# Binding a patch of rings and acids

An aromatic ring and a carboxylate ask different things of a binding partner. The ring usually benefits from being covered, while the carboxylate is costly to take out of water unless it gets a hydrogen bond or an opposite charge in return. On this target, a polymerase nucleotidyl transferase domain-containing protein, a 63-residue minibinder faced both kinds of group side by side. All structures and binding effects here are model predictions, and experiments might show otherwise.

Target sequence: MFQDFVEELKQLNLPMGEYAIFGSGPLAVRGVRESQDIDLVVKDGLWQELSQKYAPEGRRIYVGNVEIYADWSPWTDTGFLVDSAEIIEGMPYVRLEYVQEWKAYLSRDKDKADLKLIEKYLSEGGR

Starting binder: MYAFHKMSLEELKEVGKELIKQDPNGLSMMSVIVLNRAKRIGTPEAKKEAAKIIKELEEVEKQ

This is the structural model for those sequences.
């Protein structure tokens, strides 16, 4: 369950204001679909700190089921995504509108499917 | 790197024209960005302007 990944993330005791949950997490917390992991975008300072504690694999850090990204797009300011994050059940999530924009950019088949799910959710009064 | 959240609708239009030349998914992304910005502004005028911008970007893609 996605909530098990949220509990795993909480055990890392990451500083609030320095990260936000993105990828499929904002869909999962809203019940739009299941997620099989938890993805974070992090500010540069936190990335550097985590890189000293955990060995990066390219542009990613993996801590169990938590995937950590220093950058996520050449078109989007990571600091802004973190600073504008919504607090849902005590955790910071990248706003759904920016998840939509990212998925429209990626345009893989699974991203197109997620866009349809998000559009349906919003059309039914979802937030 | 573009900072879309800092841009006006007019700035998004101009960036979108360039993005469409660089990336086959540029129109898809910019359409969502422009519509989301108009929704955040929340006025009928912004929604009309967003629709016009998307049509202009569609015309740029055809060329």
């Amino acid at each position: 369950m996605f909530q098990d990944f949220v509990e795993e993330l909480k055990q890392l005791n990451l500083p609030m204001g320095e990260y936000a949950i993105f990828g499929s997490g904002p869909l999962a917390v809203r019940g739009v679909r299941e997620s099989q992991d938890i993805d974070l975008v992090v500010k540069d300072g936190l990335w550097q700190e985590l890189s000293q504690k955990y060995a990066p694999e390219g542009r990613r850090i993996y801590v169990g089921n938590v995937e950590i990204y220093a950058d996520w797009s050449p078109w989007t300011d990571t600091g802004f995504l973190v600073d504008s994050a919504e607090i849902i059940e005590g955790m910071p999530y990248v706003r759904l509108e920016y998840v939509q924009e990212w998925k429209a950019y990626l345009s893989r088949d699974k991203d197109k499917a997620d866009l349809k799910l998000i559009e349906k959710y919003l059309s039914e009064g979802g937030r | 790197m573009y900072a879309f959240h800092k841009m006006s609708l007019e700035e998004l239009k101009e960036v979108g024209k360039e993005l469409i030349k660089q990336d086959p998914n540029g129109l898809s992304m910019m359409s969502v960005i422009v519509l989301n910005r108009a929704k955040r502004i929340g006025t009928p005028e912004a929604k009309k302007e967003a629709a016009k911008i998307i049509k202009e970007l569609e015309e740029v893609e055809k060329q």

Each variant was built from the working design, meaning the best so far, and compared with it. All mutations were in the binder.

## Around the target's Tyr105

N25Q, M29F and N36T together gave a far poorer predicted binder. The binder's Asn25 had hydrogen-bonded to the backbone of target Tyr105, Met29 had rested against target Trp75 and Tyr105, and Asn36 had bonded to target Glu101 and the Glu97 backbone. Changing the reach and shape of these side chains may have spoiled the fit, but the variant could not be placed reliably on the target.

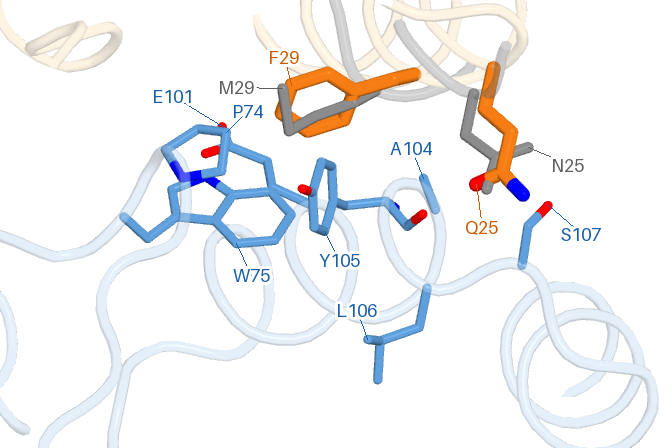
M29F and N25Q near target Trp75, Glu101 and Tyr105, with old side chains in gray, new ones in orange and target residues in blue. These views use one predicted model apiece and draw its polar contacts as dashes; the discussion ignores those that don't recur across predictions.

The combination of L19E, N25S and S28D was much less likely to bind, by the model, and yielded no trustworthy complex. Binder Leu19 had lain against target Trp75, and Ser28 had hydrogen-bonded to the backbone of target Ala104. Carboxylates plausibly suited neither job, and serine may have been too short to replace the binder's Asn25.

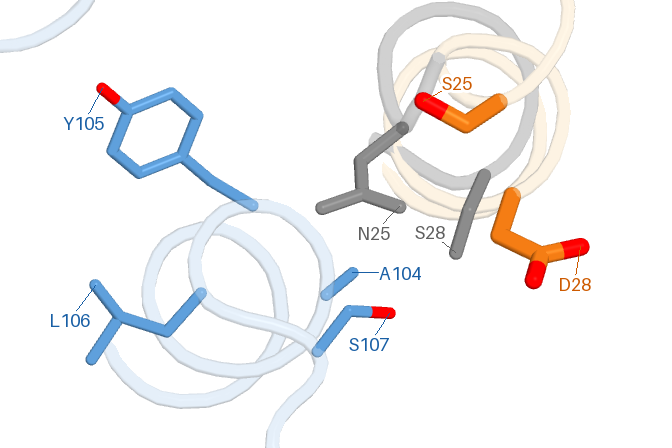
N25S and S28D beside target Ala104, Tyr105, Leu106 and Ser107.

M1K, L19G and N25S underperformed in silico. The binder's new Lys1 formed a salt bridge with target Asp71 and a hydrogen bond to the Ser73 backbone. However, Gly19 lost hold of target Trp75, as Ser25 did of target Tyr105. Those losses probably outweighed the polar gains at the tip of the chain.

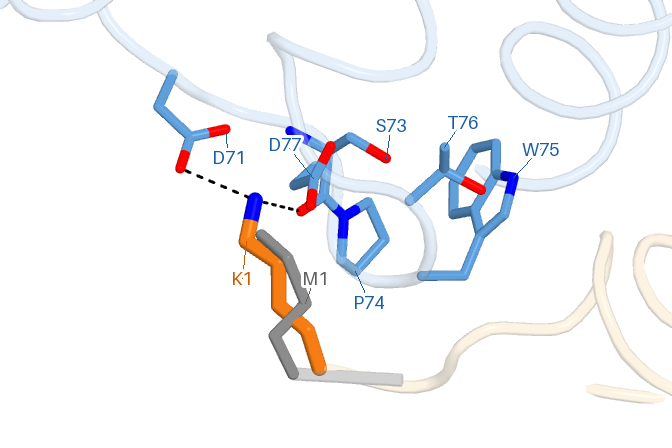
M1K near target Asp71, Ser73, Pro74 and Asp77.

## The second helix and its surroundings

I33V alone was expected to enhance affinity, and it entered the working design. Valine, one carbon smaller, sat against target Glu101 as isoleucine had. Elsewhere, binder Tyr2 gained a backbone-to-backbone hydrogen bond with target Pro74. The smaller side chain may have let the binder settle differently, though the local contacts offered no explanation.

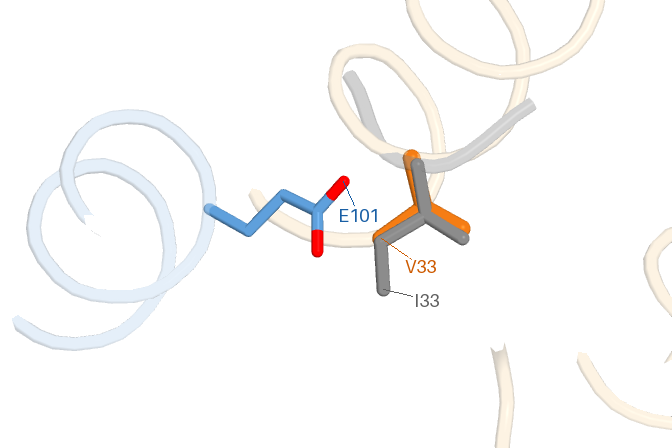
I33V next to target Glu101.

A variant carrying Y2F, M29A and R40Y was far inferior by the score. Phe2 only grazed target Pro74 and Trp75, without the backbone hydrogen bond. Ala29 still met target Trp75 and Tyr105 but had less surface to offer, and Tyr40 gave up arginine's salt bridge to target Glu97. Any of these could have contributed.

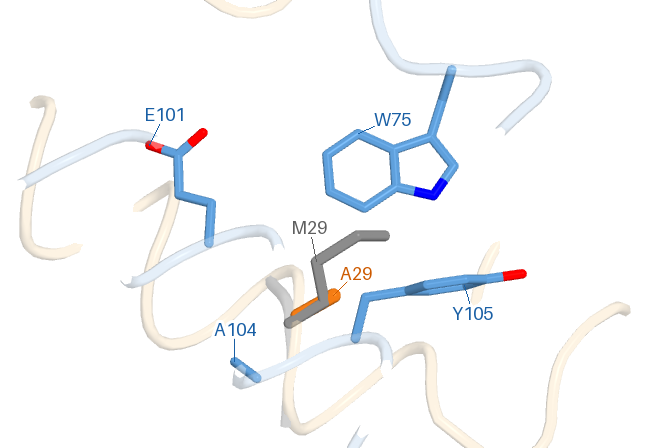
M29A among target Trp75, Glu101, Ala104 and Tyr105.

H5E, L19I and V32H left predicted binding about the same and were not kept. Ile19 still touched target Trp75, and His32 met the same target residues as valine: Gln100, Glu101 and Ala104. Glu5 stayed against target Phe80 while bringing a like charge near Asp77. The preserved packing may explain the tie, although opposing effects could also have cancelled.

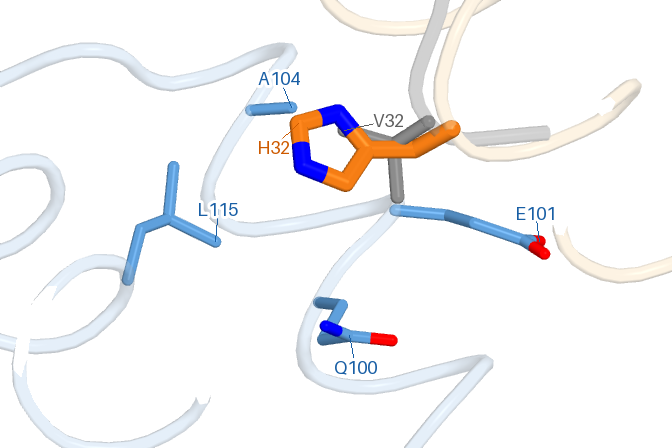
V32H with target Gln100, Glu101, Ala104 and Leu115.

## The N-terminal loop and first helix

E10D performed about as well in silico as the working design, which stayed unchanged. Neither acid made lasting contact with the target from this position in the first helix, consistent with the lack of effect.

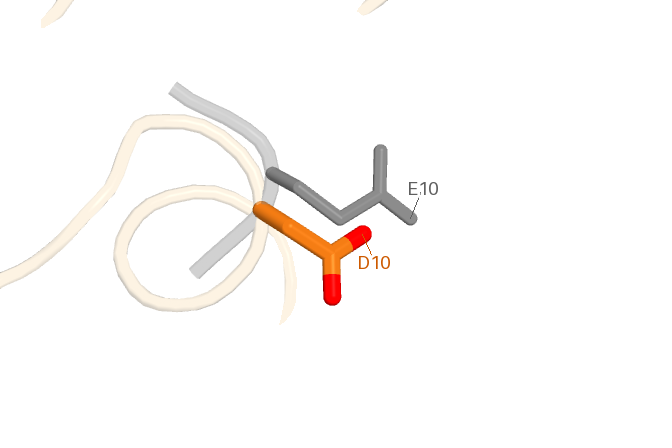
E10D on the binder, with no target residue close enough to show.

M1P, L19M and L27Y produced a better predicted binder, and all three were carried forward. Where leucine had contacted target Trp75, the longer, flexible Met19 also reached target Tyr105. Pro1 only brushed the target loop where methionine had leaned on Pro74 and Thr76, and position 27 had no stable contact before or after. Methionine fits well against aromatic rings, making L19M a plausible cause, but it was not tested alone.

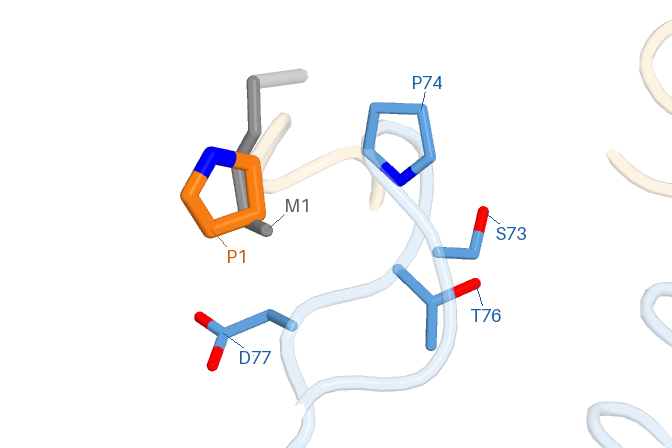
M1P beside target Ser73, Pro74, Thr76 and Asp77.

With M19V, D23S and V33R, expected affinity fell sharply, and the model found no convincing placement. Valine shortened the side chain that had spanned target Trp75 and Tyr105, while serine replaced binder Asp23, a loop residue hydrogen-bonded to both. Arg33 might have complemented target Glu101 in charge, but could have been too bulky for valine's spot.

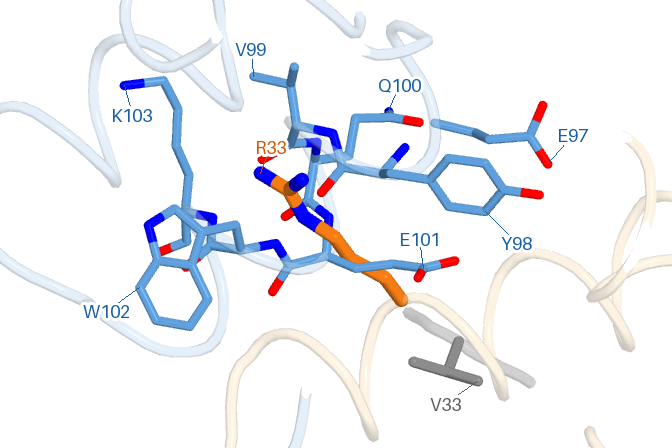
V33R overlaid on the earlier design's pose, near target Glu97, Tyr98, Gln100 and Glu101.

P1H, V33I and R40G made the design less likely to bind, by the model. His1 gained hydrogen bonds to target Asp71 and the Ser73 backbone, but Gly40 lost the salt bridge to target Glu97. Ile33, still against target Glu101, reversed an earlier improvement. Again, new polar bonds at the N-terminus apparently could not offset losses elsewhere.

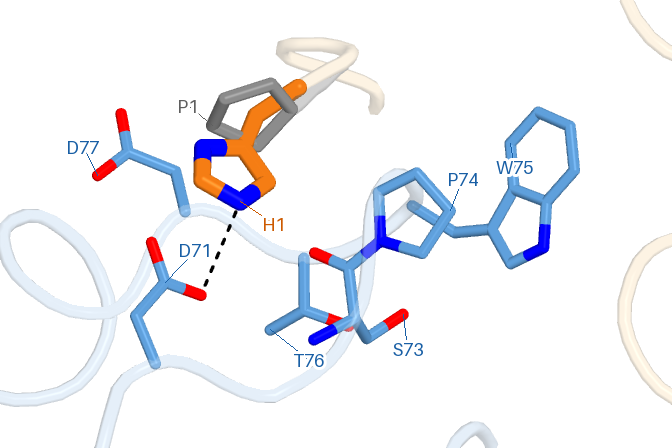
P1H near target Asp71, Ser73 and Pro74.

Y2E, F4Y and V33E underperformed by a wide margin in silico. The binder's Tyr2 and Phe4 had both pressed against target Trp75, and Val33 against target Glu101. Trading a ring for a charge beside the tryptophan and setting one acid against another were both likely penalties, though no dependable complex emerged to confirm this.

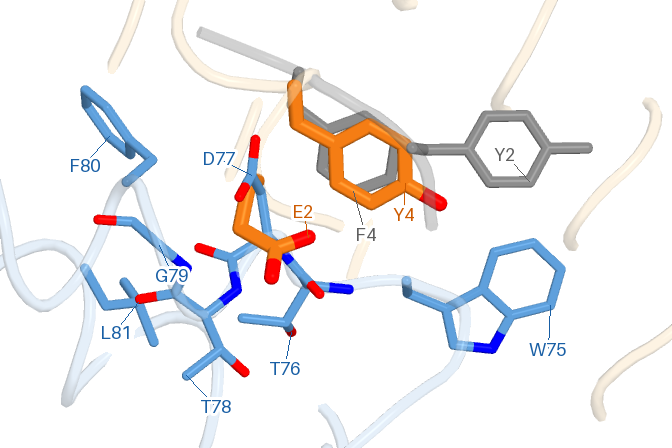
Y2E and F4Y superimposed on the earlier design's pose, near target Trp75, Asp77 and Phe80.

## The edge from target Ala104 to Ser107

N25R on its own was expected to reduce affinity greatly. Asparagine had nestled against target Tyr105 and bonded to its backbone, whereas arginine hardly touched it. Binder Met19 also lost that tyrosine, and binder Ser28 lost its hydrogen bonds to target Ser107 and the Ala104 backbone, merely resting on Ala104 instead. The compact amide seemed to hold this whole edge in register.

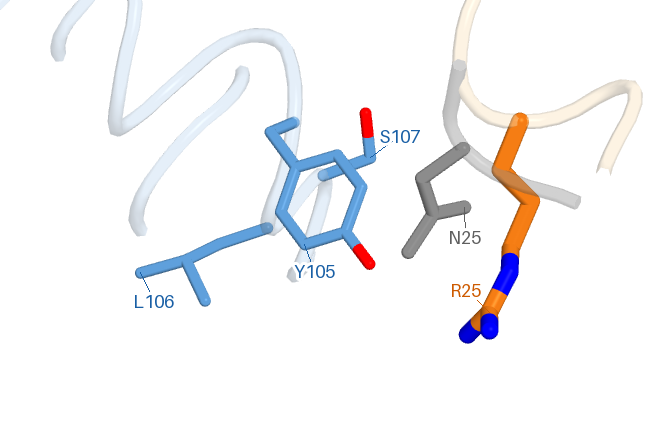
N25R beside target Tyr105, Leu106 and Ser107.

V15A, S28N and E49K outperformed the working design in silico and became part of it. Asn28 kept the hydrogen bond to target Ser107 but dropped the one to the Ala104 backbone. Positions 15 and 49, in the binder's first and third helices, had no persistent target contact in either form. The contacts did not explain this gain.

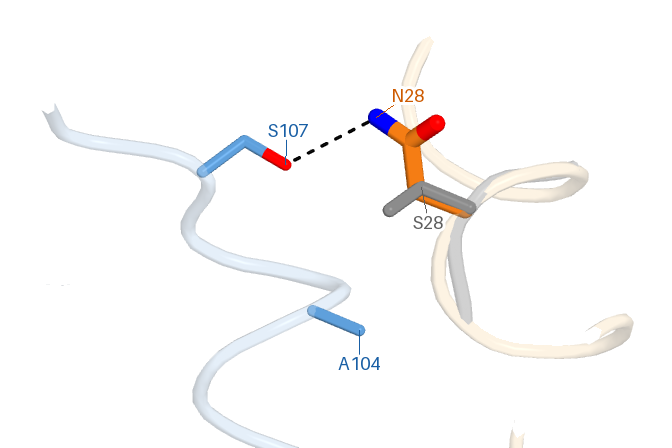
S28N with target Ala104 and Ser107.

## Around the target's Trp75

The variant with F4H, M19Q and N36L was far inferior by the score, and its position on the target was uncertain. His4 and Gln19 put more polar groups where nonpolar ones had covered target Trp75. Leu36 made the opposite trade, removing the amide that had bonded to target Glu101 and the Glu97 backbone. Either mismatch could have mattered.

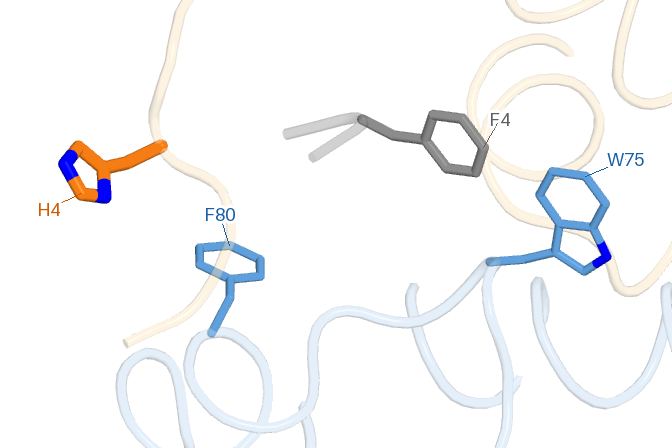
F4H laid over the earlier design's pose, beside target Trp75 and Phe80.

Y2M, H5S and M29Y yielded a much poorer predicted binder. Met2 let go of target Pro74 and Trp75, and Ser5 kept target Phe80 but lost Asp77. Tyr29 still met target Glu101 and Tyr105 but no longer Trp75, which also lost its packing against binder Asp23. Uncovering the tryptophan was probably a large part of the cost.

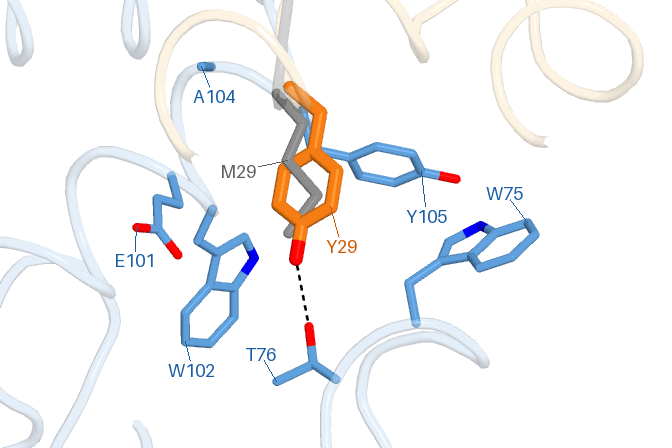
M29Y among target Trp75, Glu101 and Tyr105.

Y2E, F4L and M29K made binding far less likely, by the model, and the binder shifted on the target. Glu2 held no stable contact, Leu4 only skimmed target Trp75, and Lys29 retained just Tyr105 of methionine's target partners. Binder Asp23 lost its hold on target Trp75, as Met19 did on target Tyr105. Charged or smaller side chains appeared ill suited to enclosing these rings.

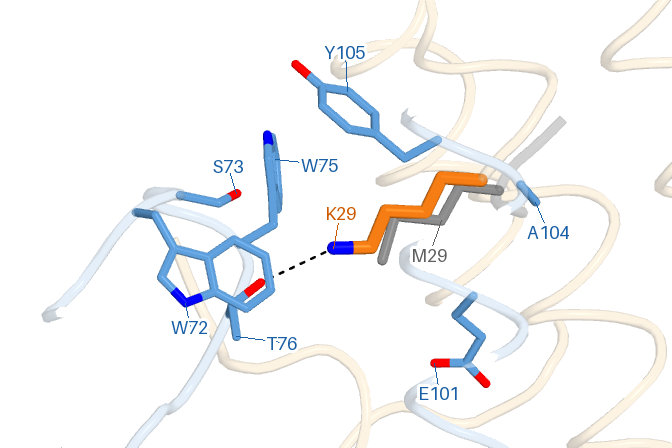
M29K near target Trp75, Glu101, Ala104 and Tyr105.

## The whole interface

The best design overall carried M1P, V15A, L19M, L27Y, S28N, I33V and E49K. It was a far better predicted binder than the start, with a confidently modelled interface.

Final binder: PYAFHKMSLEELKEAGKEMIKQDPNGYNMMSVVVLNRAKRIGTPEAKKKAAKIIKELEEVEKQ

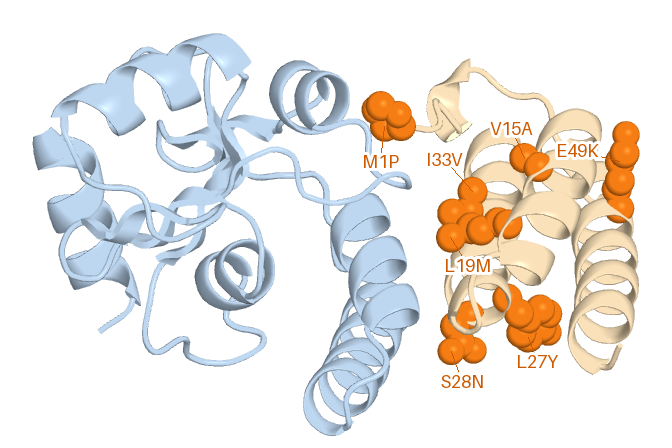
The final complex, with the target in pale blue, the binder in pale orange and side chains that differ from the start as orange spheres.

The predictions favored a largely nonpolar enclosure for the target's Trp75 and Tyr105. The binder supplied aromatic rings at positions 2 and 4 against the tryptophan, flexible methionines at 19 and 29 touching both rings, and Asp23 to hydrogen-bond to their polar groups.

Along the binder's second helix, they favored Asn25 for the backbone of target Tyr105, a hydrogen-bonding side chain at 28 for target Ser107, and a compact valine at 33. Binder Asn36 and Arg40 answered the target's Glu101 and Glu97 with hydrogen bonds and a salt bridge. Binder positions 5, 10 and 32 appeared more tolerant.

Single mutations gave the clearest evidence: the model preferred valine to isoleucine at 33, and strongly preferred asparagine to arginine at 25. Less directly, the combined variants argued against charges at binder positions 2, 19, 29 and 33, against losing the amide at 36 or the positive charge at 40, and against relying on polar bonds at position 1 to make up for such losses.